Shaping a minibinder against a DUF3221 protein

The target is a DUF3221 domain-containing protein from Bacillaceae: MFMLTGCSFSQGEAIESIKGEIEKVDAEDHSVLVGCSDDMHLKKEDKDNLIQYLCTVNVSEETSVINEKTGERLSFSNLNVGQLVKVMLTRPQEVNKNQETRVMTAKEIIAY

The starting design is a minibinder of 89 residues: NEEKILRIADEIMEHIRPIAKEKDYDRKLEELKALIREVAPDLDELGVEELALLIIRFMEETKLEDERDYAELRYTIKKFLRREARKKQ

Modelled complex:
């Protein structure tokens, strides 16, 4: 039993947003695959292997999609492969190498 | 440039499935290096080998079972090529 403040909980592993490039758009599932390696808290071993990870971002009817340059409201159909986006998550969550942790719902998507 | 990088990544992905099935490590590596030399003639031999080994490592860790796996491989290749392009700048 540890008495010290050495907390074992994963503080700082939960993220509230990701920023990355759209690699795939899935119109049937109403989702996009967005690069999220830079936002993951990867261990040094995993950072050094250069493998890149994608996050599945579900875009709901409530998701706000906005063009950063113009402030215009966009729709899902305006999201395209190659676009840089910032995705604000509906809730903070841990994102790691396990595929199950790389599924999230967008509260807001800013398209650059 | 970015358009060239995307075309190279797409060409590699177009030919990757038969190579992924190859069970002999040395033959797989040789096939990957040959493909990369063909589609990315501007990479030197060190870059060709580094990319081939990265792809093999991906195949060993990810299994390539669904579309997400293939999308991640393509993205991995694209990011590598961008990094190599920056070294020439």
């Amino acid at each position: 039993m540890f008495m010290l403040t050495g907390c074992s909980f994963s503080q700082g592993e939960a993220i509230e947003s990701i920023k990355g490039e759209i690699e795939k758009v899935d119109a049937e599932d109403h989702s996009v695959l967005v690069g999220c390696s830079d936002d993951m808290h990867l261990k040094k071993e995993d950072k050094d292997n250069l493998i890149q990870y994608l996050c599945t971002v579900n875009v709901s009817e409530e998701t706000s999609v906005i063009n950063e340059k113009t402030g215009e409201r966009l729709s899902f159909s305006n999201l395209n492969v190659g676009q840089l986006v910032k995705v604000m998550l509906t809730r903070p969550q841990e994102v790691n190498k396990n595929q199950e942790t790389r599924v999230m719902t967008a509260k807001e998507i800013i398209a650059y | 440039n970015e358009e060239k990088i995307l075309r190279i990544a797409d060409e590699i992905m177009e030919h990757i499935r038969p190579i992924a099935k190859e069970k002999d490590y040395d033959r797989k590596l040789e096939e990957l290096k040959a493909l990369i030399r063909e589609v990315a003639p501007d990479l030197d031999e060190l870059g060709v080998e580094e990319l081939a080994l990265l792809i093999i490592r991906f195949m060993e860790e990810t299994k390539l079972e669904d579309e997400r796996d293939y999308a991640e491989l393509r993205y991995t290749i694209k990011k590598f090529l961008r990094r190599e392009a920056r070294k020439k700048q």

The site on the target includes a charged strand bearing Glu21, Glu23 and Lys24, a stretch from Asn49 to Leu54 that is mostly loop, and Gln99 and Arg102 nearby. The binder meets it with its third helix (including residues 54 to 61) and its fourth (including 67 to 83). All structures and binding outcomes here are computed, and none has been measured.

The first mutant has lysine in place of Leu46, in the third helix, and proline in place of Lys63, in the following loop. Neither original residue keeps contact with the target. Binding is expected to increase relative to the starting design. The new residues make no lasting contact either, so the interface offers no explanation. Both carry forward in the running best.

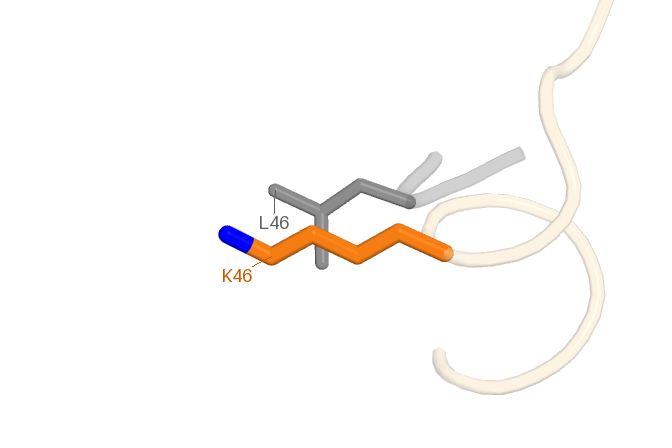
Lysine in place of Leu46, with the old side chain gray and the new one orange; target residues, blue in close-ups, are too distant to appear. Throughout, dashed lines are the polar contacts of just the one model drawn; a bond that most other predictions lack is treated as absent in the text.

Next comes glutamate in place of Lys78, which forms salt bridges with the target's Glu21 and Glu23. In silico, this should lower affinity sharply. Both bridges vanish and the new carboxylate sits near Glu23, probably turning attraction into repulsion.

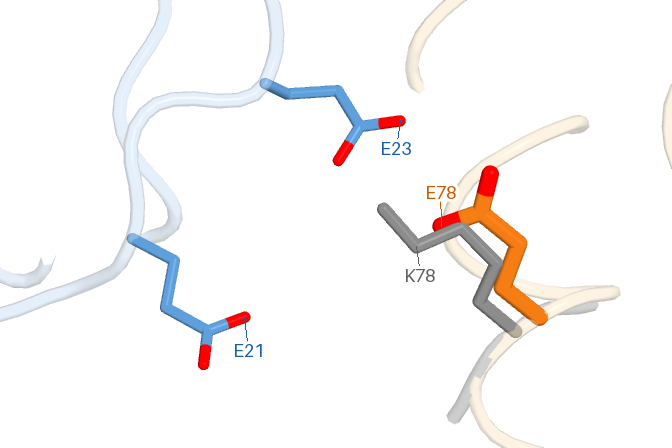
Glutamate in place of Lys78, with the target's Glu21 and Glu23.

One helical turn away, tyrosine goes in place of Arg74, another salt-bridge partner of the target's Glu23. The predicted result is a large loss in binding. Tyrosine only grazes Glu23, and the binder's Lys78 loses its bridge to the target's Glu21. A neutral ring seems a poor substitute for a positive charge here.

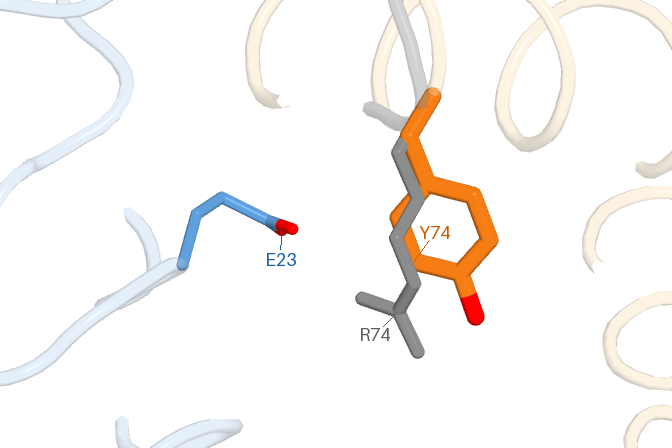
Tyrosine in place of Arg74, with the target's Glu23.

On the third helix, tyrosine is tried in place of Leu54, which rests against the target's Leu50. Grafting it onto the running best greatly loosens the modelled grip. The ring reaches the target's Asn49 as well as Leu50, but contacts with its Tyr53, Gln52 and Glu21 are lost elsewhere. The added bulk may nudge the binder out of position.

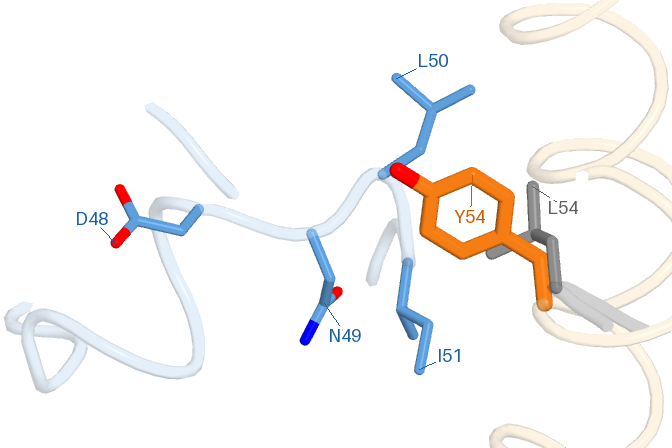
Tyrosine in place of the binder's Leu54, with the target's Asn49, Leu50 and Ile51.

A triple mutant has glutamine in place of both Arg68 and Tyr75, and tyrosine in place of Phe80. Arg68 hydrogen-bonds to the backbone of the target's Gln99, Tyr75 covers the target's Glu21, Glu23, Gly35, Gln52 and Leu54, and Phe80 brushes the target's Leu50. This form is predicted to grip far less tightly. Gln68 finds new hydrogen bonds and Tyr80 remains peripheral, while Gln75 retains only Glu23 and Gln52 as partners. Losing the broad ring at 75 is a plausible cause, though it is not tested alone.

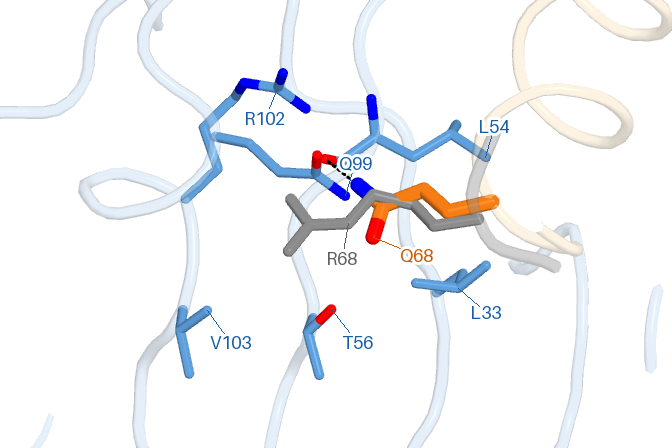
Glutamine in place of Arg68, with the target's Leu33, Leu54, Gln99 and Arg102.

The next mutant carries phenylalanine in place of Glu72. The glutamate lies against the target's Tyr53 and Leu54, hydrogen-bonds to the latter's backbone and pairs with the target's Arg102. Binding is expected to fall steeply. Phenylalanine settles against the target's Ile51, Gln52 and Tyr53, but that apparently cannot repay the lost polar bonds.

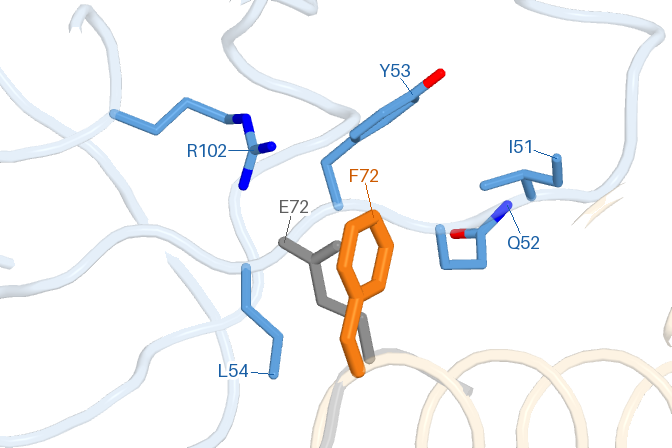
Phenylalanine in place of Glu72, with the target's Ile51 through Leu54 and Arg102.

Methionine in place of Phe58 comes with histidine in place of Thr76. Phe58 leans on the target's Ile51, while Thr76 touches the target's Gln52 and hydrogen-bonds to its backbone. In silico, the pair should lower affinity greatly. No reliable bound arrangement emerges, so contacts cannot show which replacement is responsible.

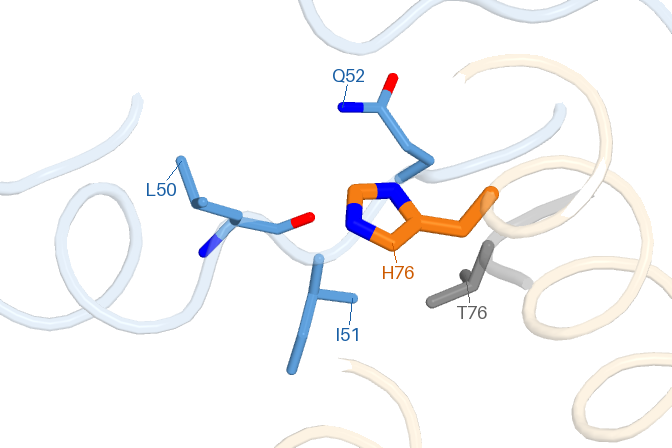
Histidine in place of Thr76, with the target's Leu50, Ile51 and Gln52.

Another pair puts leucine in place of Phe58 and alanine in place of Arg83, which touch the target's Ile51 and Leu50 respectively. Computed binding shows a large loss relative to the running best. Leucine still reaches Ile51, but alanine loses Leu50, and the binder's Glu61 drops its hydrogen bond to the target's Tyr53. Together, the smaller side chains probably cover this loop less well.

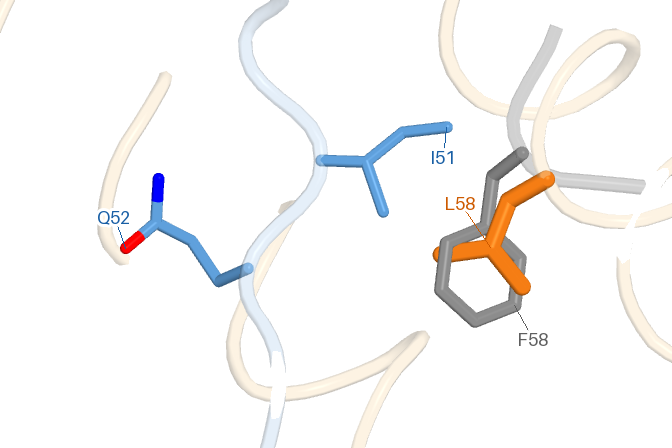
Leucine in place of Phe58, with the target's Ile51 and Gln52.

Now glutamine goes in place of Glu61, which touches and hydrogen-bonds to the target's Tyr53 and forms a salt bridge with its Lys97. This replacement improves the predicted grip. Glutamine gives up the bridge, keeps the hydrogen bond and rests against the target's Ile51, while the binder's Arg68 gains a hydrogen bond to the target's Thr56. A neutral amide may suit this partly hydrophobic spot better than a charge. Gln61 joins the running best.

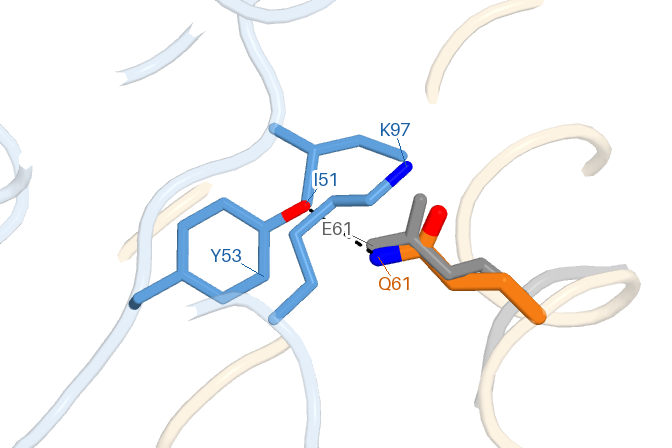
Glutamine in place of Glu61, with the target's Ile51, Tyr53 and Lys97.

Glutamine in place of Arg68 returns, alongside valine in place of Lys79. The arginine contacts the target's Thr56 and Gln99, and the lysine its Gln52. This form is modelled to grip about as tightly, and is not kept. Valine preserves the Gln52 contact. Gln68 hydrogen-bonds to the target's Thr56, Gln99 and Leu54 backbone, but the binder's Asp69 loses its bond to Gln99, so gains and losses may cancel.

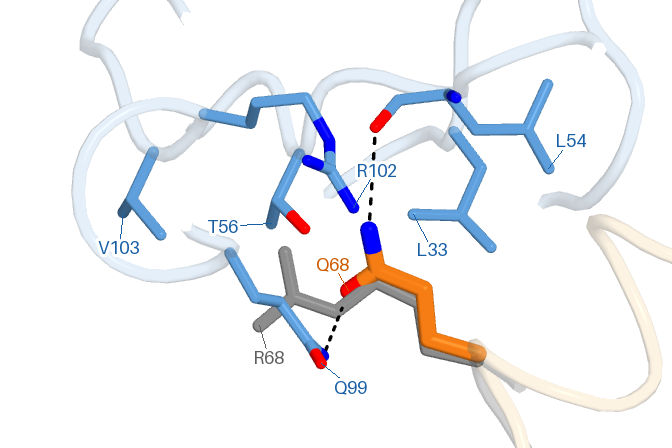
Glutamine in place of Arg68, with the target's Leu33, Leu54, Thr56 and Gln99.

The following mutant has methionine in place of Gln61, which meets the target's Ile51 and Tyr53, and threonine in place of Arg68, which meets the target's Thr56 and Gln99. Binding is expected to decrease substantially. Methionine keeps Ile51 but lacks the Tyr53 hydrogen bond, and the short threonine scarcely reaches the target. Lost polar contacts at either position could contribute.

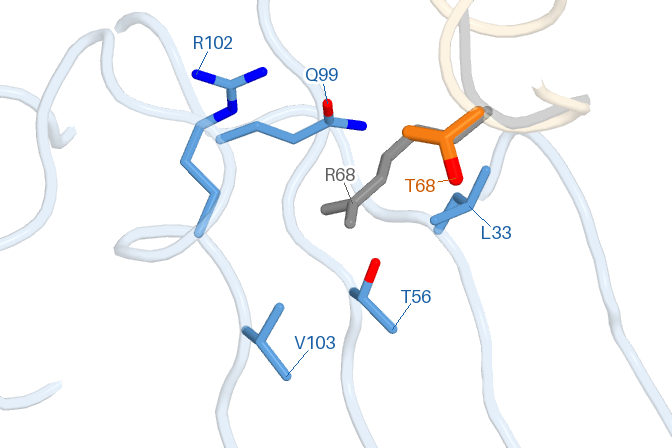
Threonine in place of Arg68, with the target's Leu33, Thr56 and Gln99.

Aspartate in place of Glu67 is then combined with phenylalanine in place of Tyr75. The glutamate pairs with the target's Lys24, and the tyrosine covers its Glu23, Gly35, Gln52 and Leu54. In silico, affinity should stay about the same, and the running best stands. Aspartate keeps the salt bridge, and phenylalanine covers the same patch plus the target's Glu21, suggesting that the hydroxyl is dispensable.

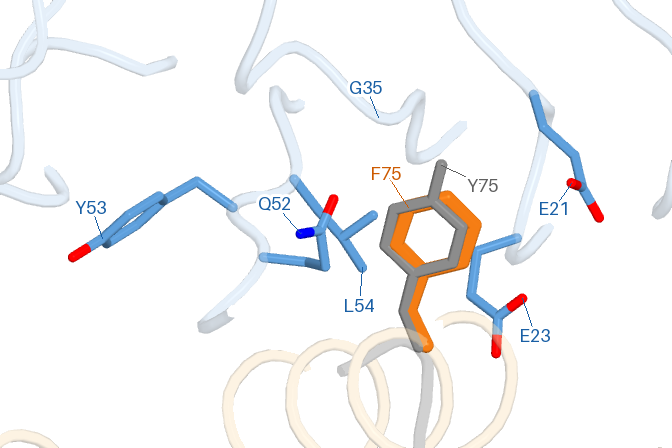
Phenylalanine in place of Tyr75, with the target's Glu21, Glu23, Gly35, Gln52 and Leu54.

Tyrosine in place of Arg74 appears again, with valine in place of Phe80. The old residues respectively bridge to the target's Glu23 and skim its Leu50. The predicted result is a large loss in binding. Valine makes firmer contact with Leu50, but the two salt bridges lost with Tyr74 alone are lost again, making it the likelier cause.

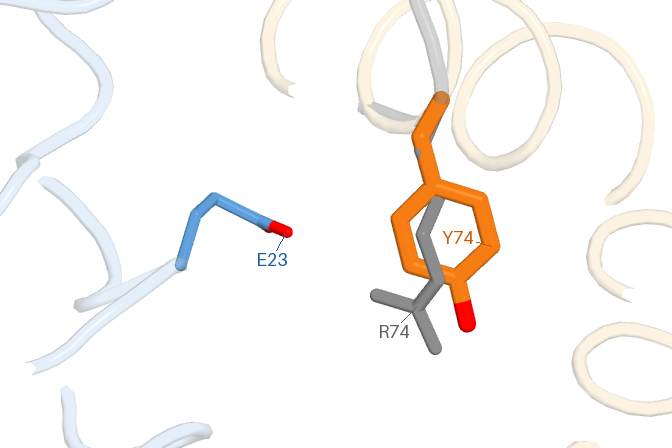
Tyrosine in place of Arg74, with the target's Glu23.

Three replacements arrive together: arginine in place of Asp66, glutamine in place of Glu72 and phenylalanine in place of Tyr75. Asp66, in a loop, has no lasting target contact. Glu72 engages the target's Tyr53, Leu54 and Arg102, and Tyr75 covers the patch around the target's Gly35. Grafting these onto the running best improves its modelled grip, and all three are kept.

Gln72 still lies against the target's Tyr53 and Leu54, and hydrogen-bonds to its Arg102 and Gln52 backbone. Phe75 adds contact with the target's Glu21, while Arg66 just brushes the target's Gln99. Phe75 brought no gain in its earlier pairing, so the new amide bonds or the binder's more positive charge may matter, but no single replacement can be credited.

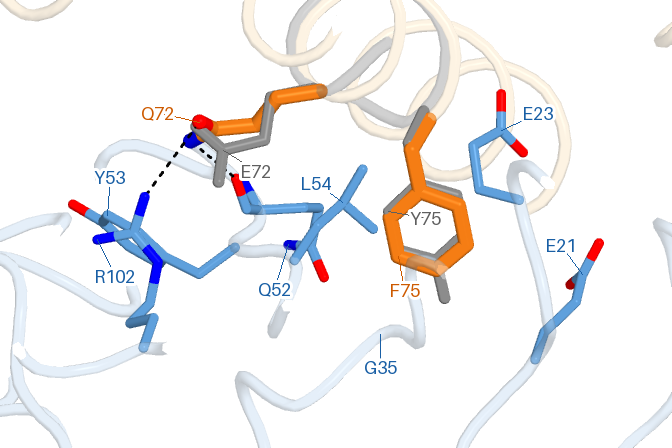
Phenylalanine in place of Tyr75 and glutamine in place of Glu72, with the target's Glu21, Glu23, Gly35, Gln52 through Leu54 and Arg102.

Another mutant has serine in place of Arg57, alanine in place of Gln61 and aspartate in place of Thr76. The old residues hydrogen-bond to the target's Asn49 backbone, Tyr53 and Gln52 backbone, respectively. This form is predicted to grip much less tightly, with no dependable bound structure. Changing three hydrogen-bonding residues at once may be too costly, though their effects cannot be separated.

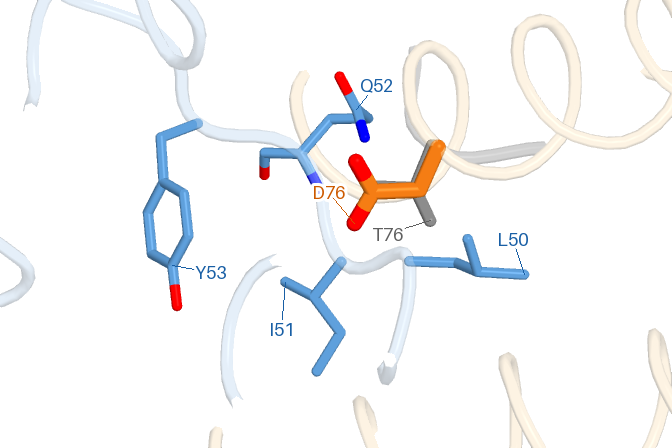
Aspartate in place of Thr76, laid onto the earlier design's pose, with the target's Leu50 through Tyr53.

Lysine goes in place of Gln72, which hydrogen-bonds to the target's Gln52 backbone and Arg102. Binding is expected to drop far below the running best. The binder cannot be placed with confidence, but lysine cannot accept a hydrogen bond from Arg102 and would plausibly repel it.

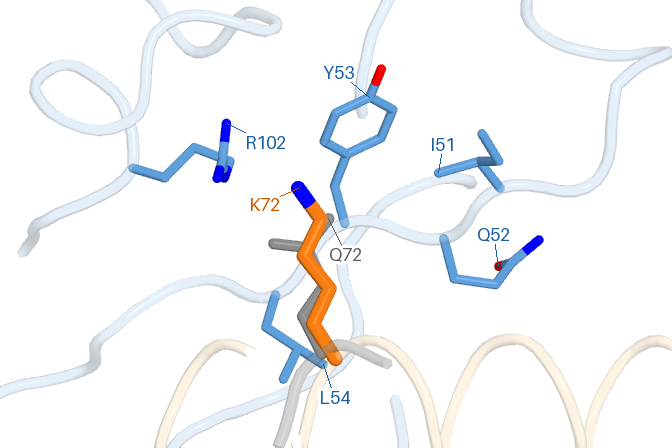
Lysine in place of Gln72, with the target's Gln52, Tyr53, Leu54 and Arg102.

Tyrosine in place of Arg74 is tried on the updated running best, where the arginine still pairs with the target's Glu23. In silico, this should lower affinity, though less severely than before. Tyrosine again hardly meets Glu23, and the binder's Phe75 and Lys78 both lose their hold on the target's Glu21. Arg74 may support its neighbours as well as supplying charge.

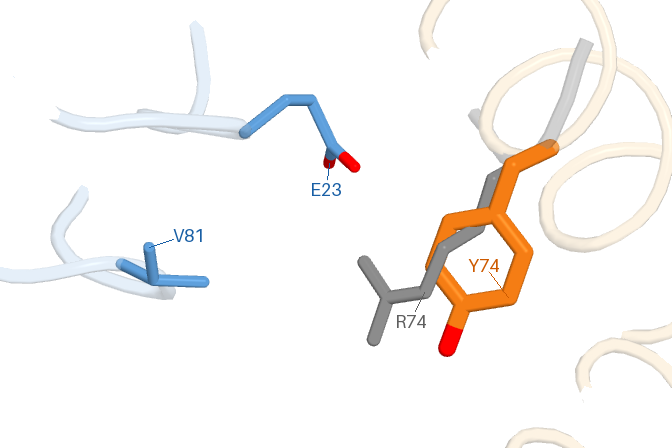
Tyrosine in place of Arg74, with the target's Glu23 and Val81.

A further mutant has leucine in place of Glu67, glutamate in place of Phe75 and arginine in place of Lys78. The old residues respectively graze the target's Lys24, cover its Gly35 patch, and bridge to its Glu21 and Glu23. Computed binding shows a large loss, and the bound arrangement is uncertain. Trading a ring for a negative charge beside two target glutamates is a likely cause, but the other replacements may contribute.

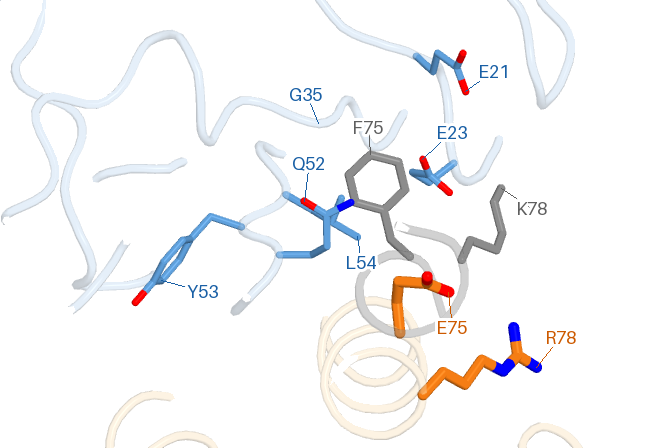
Glutamate in place of Phe75 and arginine in place of Lys78, with the target's Glu21, Glu23, Gly35, Gln52 and Leu54.

The best design overall carries Lys46, Gln61, Pro63, Arg66, Gln72 and Phe75. It has a confidently modelled interface and is predicted to bind far better than the starting design.

Its sequence is: NEEKILRIADEIMEHIRPIAKEKDYDRKLEELKALIREVAPDLDEKGVEELALLIIRFMEQTPLERERDYAQLRFTIKKFLRREARKKQ

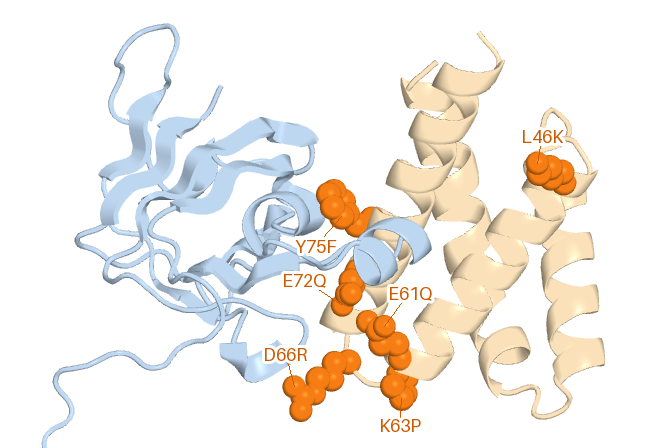
The final complex, with the target pale blue, the binder pale orange and side chains that differ from the start as orange spheres.

Against this target, the predictions favor positive side chains at binder positions 74 and 78, facing the target's Glu21 and Glu23. The binder's Arg82 joins that row, though it is never varied. They favor an aromatic ring at 75, either phenylalanine or tyrosine, and glutamine or glutamate at 72, able to bond with both the target's backbone and its Arg102.

Along the target's Asn49 to Tyr53, the preferred designs keep the binder's Leu54 and Phe58 for hydrophobic contact and a neutral, hydrogen-bonding glutamine at 61. They also keep Arg57, Thr76 and Arg83, each changed only in combinations. Binder position 68 appears to accept arginine or glutamine. The predictions argue against an acid facing the target's glutamates, tyrosine at binder position 54 or 74, phenylalanine or lysine at 72, and combinations that remove the ring at 75 or thin out contact with the target's loop.